User: The target is an HTH arsR-type domain-containing protein: MEETTVIADMSRIADDLKLLGDRTRLLMLSLLKEREWCVCEFVEIFDISQPAISQHLRKLRSKGIVKEQKRGQWIHYSLNVEDKPHIQAVLQLTPDSSTILAVLNKTQVTVCCELLH

The starting minibinder has 85 residues: SPKEEKLALLLKAVQWGLEFQALLEAGELSPEDFREDMNSLALQQRIVARRLTAEEGADFVELAEEHGIPEEAFQGVVEEVERSQ

The two are predicted to dock like this:
Amino acid sequence: MEETTVIADMSRIADDLKLLGDRTRLLMLSLLKEREWCVCEFVEIFDISQPAISQHLRKLRSKGIVKEQKRGQWIHYSLNVEDKPHIQAVLQLTPDSSTILAVLNKTQVTVCCELLH
Amino acid sequence: SPKEEKLALLLKAVQWGLEFQALLEAGELSPEDFREDMNSLALQQRIVARRLTAEEGADFVELAEEHGIPEEAFQGVVEEVERSQ
């Protein structure tokens, strides 16, 4: 492995880790470990504005950490970290989705993205 | 109450649209991202609007006007309520 490749990888890793340094984004990624979610579901889970959720997702997407999948008219988000072991390692430290949803008192997410189909 | 919850959710969704427009005008949201965000928001508005009766739709219009929301910001909601009757 050439030295310039090692330095470039460290820069990319550092930038990714700075992005993960946000509580909401870290929780979003932790929820994505177990299933896909759409914007409206994240809005219900976190009780923050859709502009705020969209901004978080846009930051994650721009770094290739999440990917979009269109299902009907709705966009679903999933992890895209197969080539990012630094992110995988962080996510091994975060709780399961069931724990997160229970702490947030959101064990029943009632928004149905499928109603429009 | 279920009616009050539906109207409150719909009011928030319309207000978020105004926020996206303000971000666009301030240069804090690109036109491409604005279109994506507004499309997602319109889908959410339609879900809630389809569940309103004509009476509840009229109640929403009164609520939106009380909050100073311009007609163009909620006209799509009114049209969806009428279409779903």

Where do they meet?

Model: Binder helix 1 lies against target V43, S49, Q50 and P51. Helix 2 also meets Q50, and reaches the target's basic R58 and R61, along with Q73, W74 and L116. All structures and binding effects here are computed, with nothing measured in an assay.

User: Binder E36, in helix 2, forms a salt bridge with target R61 but sits near the like-charged E68. Does E36→A leave predicted binding unchanged?

Model: Yes, essentially unchanged. Alanine makes no steady target contact, so losing an attraction and a repulsion together may even out. The starting design remains the parent, the best so far on which each mutant is built.

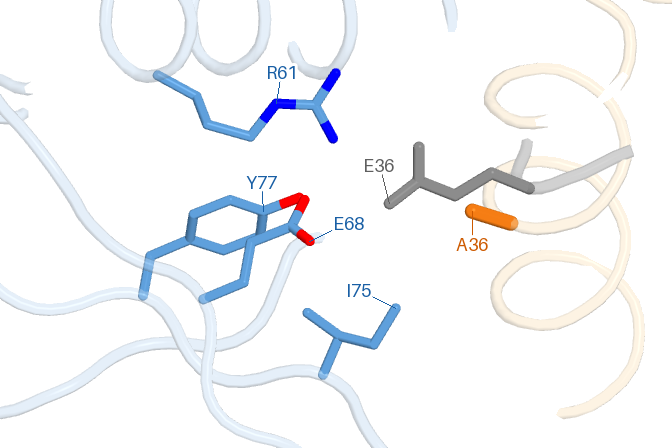
E36→A near target R61, E68, I75 and Y77, with the old side chain gray, the new orange and target residues blue. Each close-up shows one of several predicted models, with close polar atoms joined by dashes; the text follows the consensus of the predictions, so the two can differ.

User: Binder E19, in helix 1, rests on target P51, and loop residue L29 grazes target R58. Does binding get worse or better with E19→Y plus L29→E?

Model: Far worse, by prediction. The mutant has no reliable placement on the target, so contacts cannot explain the loss, and neither substitution can be singled out.

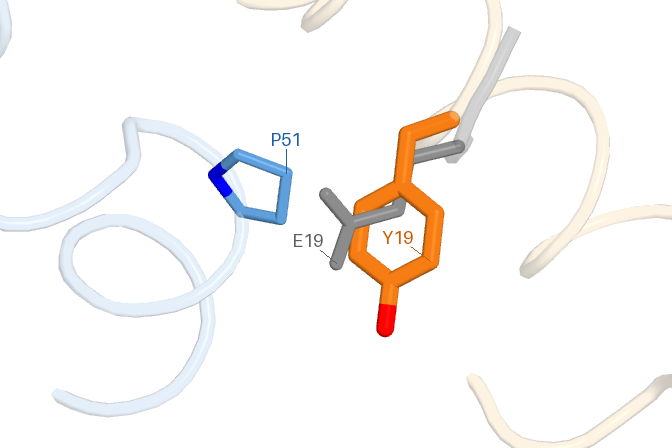
E19→Y beside target P51, overlaid on the parent's pose.

User: Binder L23, in helix 1, brushes target P51, while L43, in helix 2, lies against target Q73 and W74. Up, down or flat: how does L23→F with L43→M affect binding?

Model: Down sharply in the prediction, with no dependable bound arrangement. Both side chains stay hydrophobic, so shape may be the problem at either position.

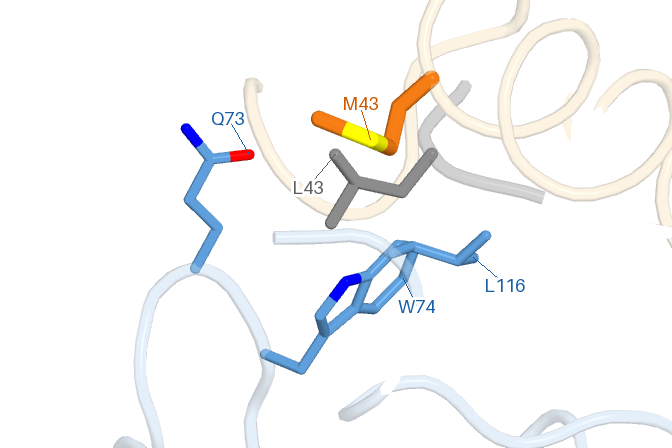
L43→M near target Q73, W74 and L116.

User: In binder helix 2, L41 touches target Q50, while Q44 hydrogen-bonds to Q50 and leans on target W74. Evaluate the effect of L41→R plus Q44→L on affinity.

Model: Predicted affinity decreases greatly, and the binder's position becomes uncertain. Adding a charge and removing a hydrogen-bonding amide could each disturb the fit around target Q50.

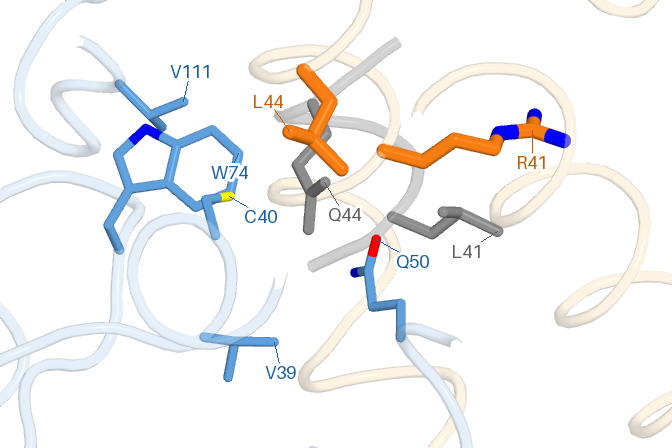
Q44→L and L41→R among target V39, C40, Q50, W74 and V111.

User: Binder D37, in helix 2, forms a salt bridge with target R58. What happens to binding with D37→R?

Model: It is expected to fall steeply. No clear binding mode emerges, but replacing an acid with arginine plausibly turns attraction to R58 into repulsion.

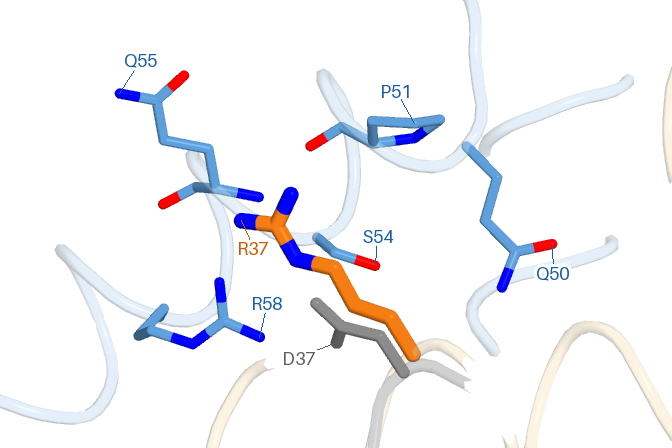
D37→R overlaid on the parent's pose, near target S54, Q55 and R58.

User: Binder W16, in helix 1, covers target V43, S49, Q50 and P51. Does the W16→D mutant bind more tightly than the parent?

Model: Yes, it is predicted to, and it becomes the parent. D16 still touches Q50 and P51 and adds a hydrogen bond to the Q50 backbone. Binder E19 gains one to target S49, while binder D33 loses its salt bridge to target R61 and binder E36 is no longer close to target E68. A small acceptor seems to suit this spot, at the start of a target helix, better than a broad ring.

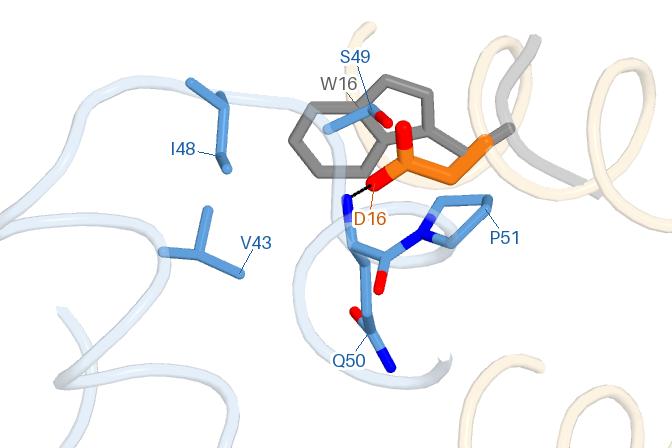
W16→D beside target V43, I48, S49, Q50 and P51.

User: Binder D16 now holds that bond to the target Q50 backbone. Does D16→V leave binding unchanged?

Model: No, modelled binding drops a long way, leaving no trustworthy pose. Valine's side chain can neither accept the hydrogen bond nor, presumably, replace the broad packing of tryptophan. D16 stays.

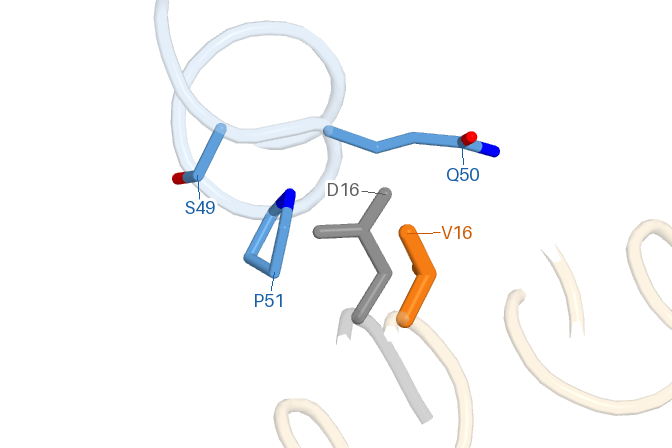
D16→V beside target S49, Q50 and P51.

User: Binder F20, a turn further along helix 1, presses on target Q50 and P51. Is binding worse or better with F20→A?

Model: Far better, the prediction says, and A20 is carried forward. Alanine only skims P51, and binder E19 loses its packing there. However, binder L9 now reaches target L116, L29 meets target Q55, and E36 pairs with target R58. The ring probably kept the binder from settling against the wider surface.

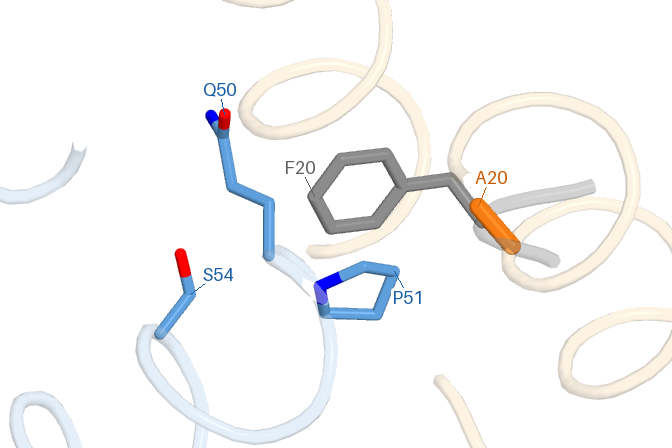
F20→A near target Q50, P51 and S54.

User: Binder L41 still sits against target Q50. Up, down or flat: what does L41→R do alone?

Model: Down, by a large predicted margin, with no well-defined complex. On this parent arginine is damaging even with binder Q44 intact, perhaps because a long, charged side chain fits poorly where leucine packs.

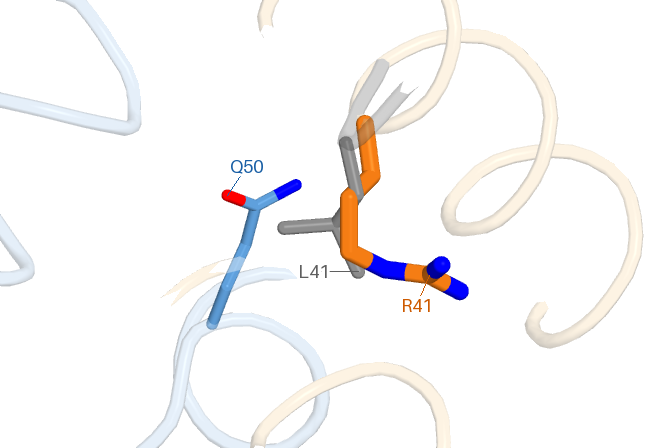
L41→R beside target Q50.

User: Binder A20 makes only light contact with target P51. Evaluate the effect of A20→T on affinity.

Model: Computed affinity decreases. Threonine also just grazes P51, and binder E19 regains its packing there, but three binder-to-target contacts go: L29 with Q55, D37 with S54, and R51 with the E114 backbone. As with phenylalanine, extra bulk may prop the interface apart.

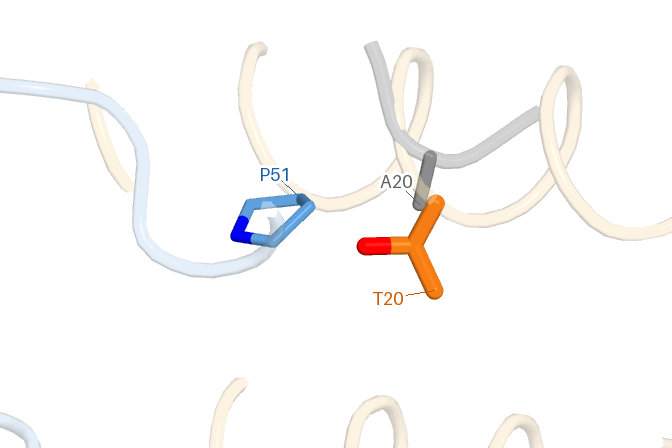
A20→T beside target P51.

User: Binder L9, in helix 1, contacts target L115 and L116. Binder R51, in helix 2, touches L115 and hydrogen-bonds to the backbone of target E114 and L115. Does L9→F with R51→K bind more tightly than the parent?

Model: Yes, more tightly as modelled, and both substitutions are kept. F9 lies against both leucines, while K51 touches L115 without the backbone bonds. The larger ring may fill this hydrophobic patch better, though either substitution could account for the gain.

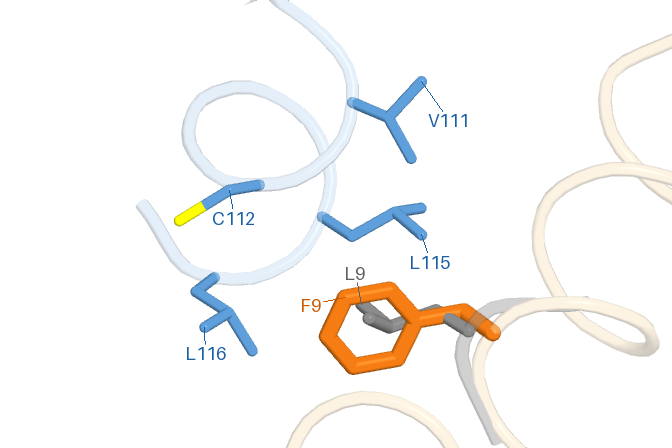
L9→F near target V111, C112, L115 and L116.

User: Binder L41 and Q44 both meet target Q50, and Q44 also touches target W74 and L116. What happens to binding with L41→F plus Q44→F?

Model: It is predicted to drop heavily. F41 adds contact with target P51 and F44 with target C40, but position 44 loses its hydrogen bond to Q50. Binder L29 and D37 also let go of target Q55 and S54, respectively. Extra packing apparently cannot make up for these losses.

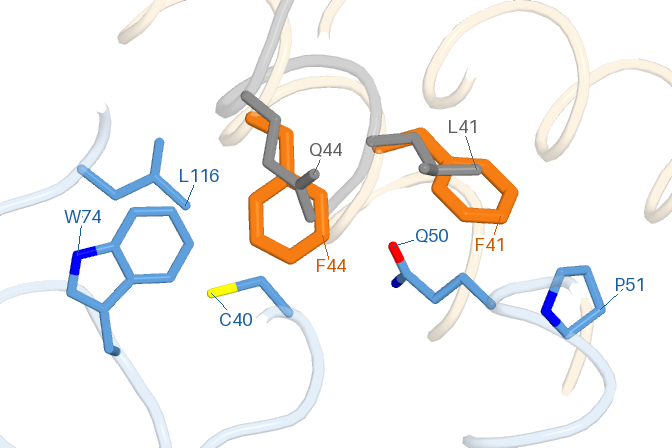
Q44→F and L41→F among target C40, Q50, P51, W74 and L116.

User: Binder E36 currently forms a salt bridge with target R58. Does E36→S leave binding unchanged?

Model: Yes, predicted binding is about the same, and the parent stays. Serine hardly reaches R58. The bridge looks dispensable, possibly because binder D33 and D37 already pair with that arginine.

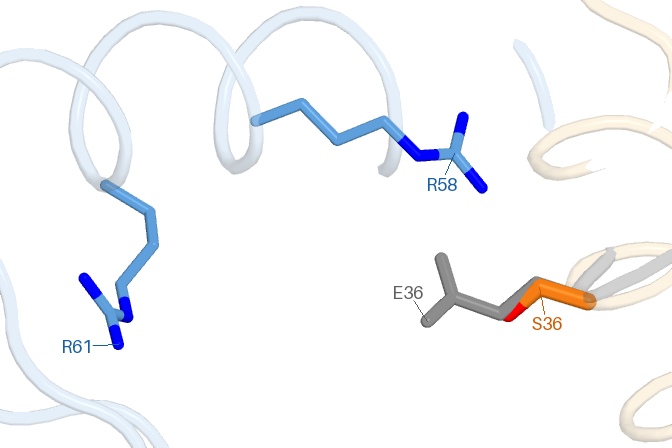
E36→S near target R58 and R61.

User: Binder F9 rests on target L115 and L116. Binder D33, in helix 2, holds target R58 through packing, a backbone hydrogen bond and a salt bridge. Is binding worse or better with F9→I plus D33→H?

Model: Worse, according to the prediction. I9 touches target V111 instead of the leucines, and H33 keeps its R58 contacts except the salt bridge. Binder Q44 and K51 also lose their contacts with those leucines. Poorer packing, the missing charge, or both may be responsible.

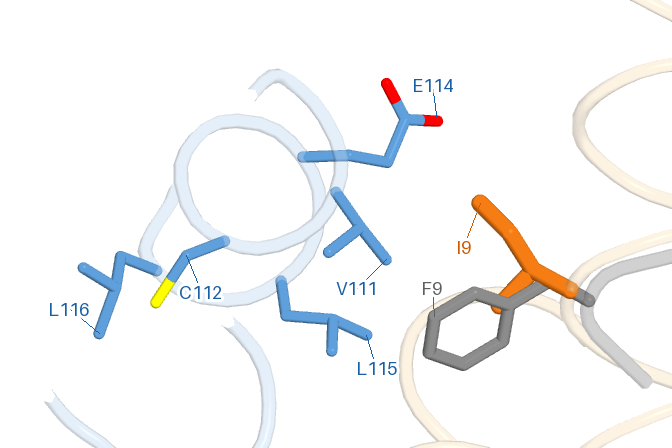
F9→I near target V111, C112, E114, L115 and L116.

User: Binder S40 and Q44, a turn apart in helix 2, both hydrogen-bond to target Q50. Up, down or flat for S40→N with Q44→R?

Model: Down, and the computed loss is large. N40 makes only glancing contacts. R44 still bonds to Q50 and touches target C40, but leaves W74 and L116, while binder F9 slips off the target leucines. A bond to Q50 seems insufficient without the surrounding fit, although the substitutions' separate effects are unknown.

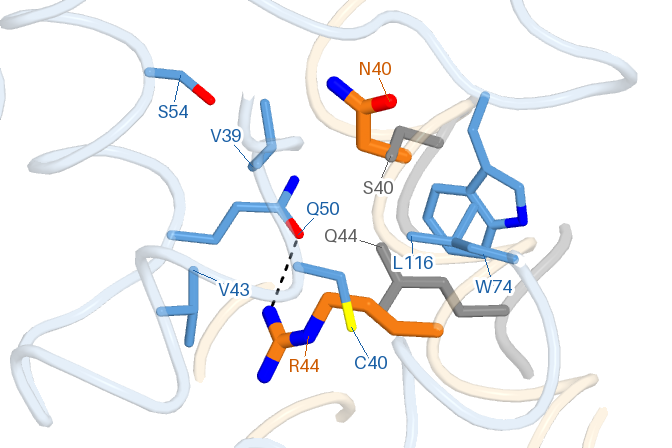
Q44→R and S40→N near target C40, Q50, S54, W74 and L116.

User: Evaluate the effect on affinity of S40→A alone, at the binder serine that bonds to target Q50.

Model: There is no discernible effect on predicted affinity, so S40 stays. Alanine merely brushes target Q50 and W74, and binder D37 loses its hydrogen bond to target S54. Neither lost bond appears essential.

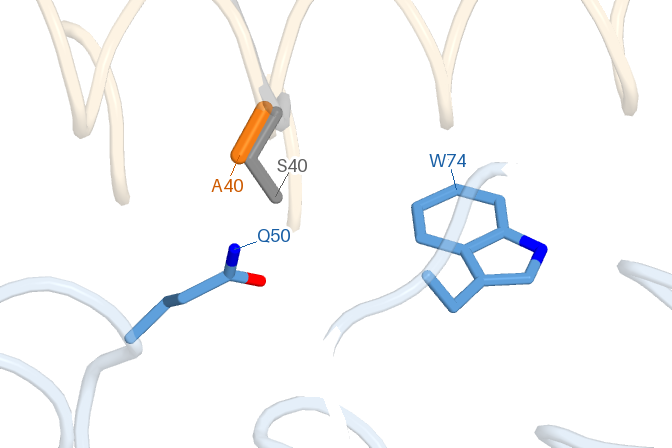
S40→A beside target Q50 and W74.

User: Binder Q44 bonds to target Q50 while resting on W74 and L116. Does the Q44→M mutant bind more tightly than the parent?

Model: No, it is predicted to bind far less tightly. Methionine touches target C40 and W74 but gives up the Q50 bond and the L116 contact, and binder D33 loses its backbone bond to target R58. Glutamine probably succeeds by combining hydrogen bonding with the right packing.

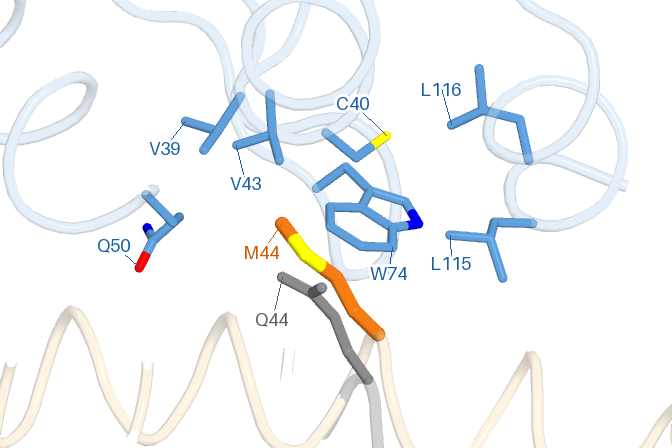
Q44→M near target C40, Q50, W74 and L116.

User: Which design is best overall, and what does this target want from a binder?

Model: The best carries L9→F, W16→D, F20→A and R51→K, and is predicted to bind far better than the start: SPKEEKLAFLLKAVQDGLEAQALLEAGELSPEDFREDMNSLALQQRIVARKLTAEEGADFVELAEEHGIPEEAFQGVVEEVERSQ

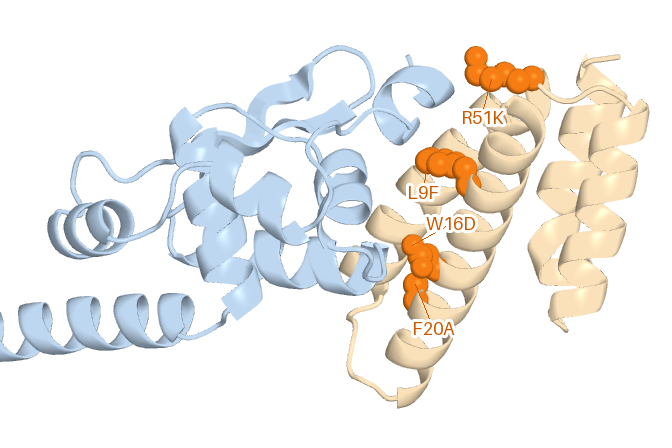
The final complex, with the target pale blue, the binder pale orange and side chains that differ from the start as orange spheres.

The predictions favor a close fit around target Q50 and P51. On the binder, that means aspartate at 16 to accept a backbone hydrogen bond, a small alanine at 20, leucine at 41, and glutamine at 44 to link target Q50, W74 and L116. They also favor acidic side chains facing target R58, at binder 37 and possibly 33. Target L115 and L116 appear to want hydrophobic cover from binder F9, I47 and the stem of K51, though F9 and K51 are supported only as a pair.

Binder positions 36 and 40 tolerate small replacements. The predictions argue against arginine at 37 or 41, valine at 16, added bulk at 20, and trading the amide at 44 for a purely hydrophobic side chain.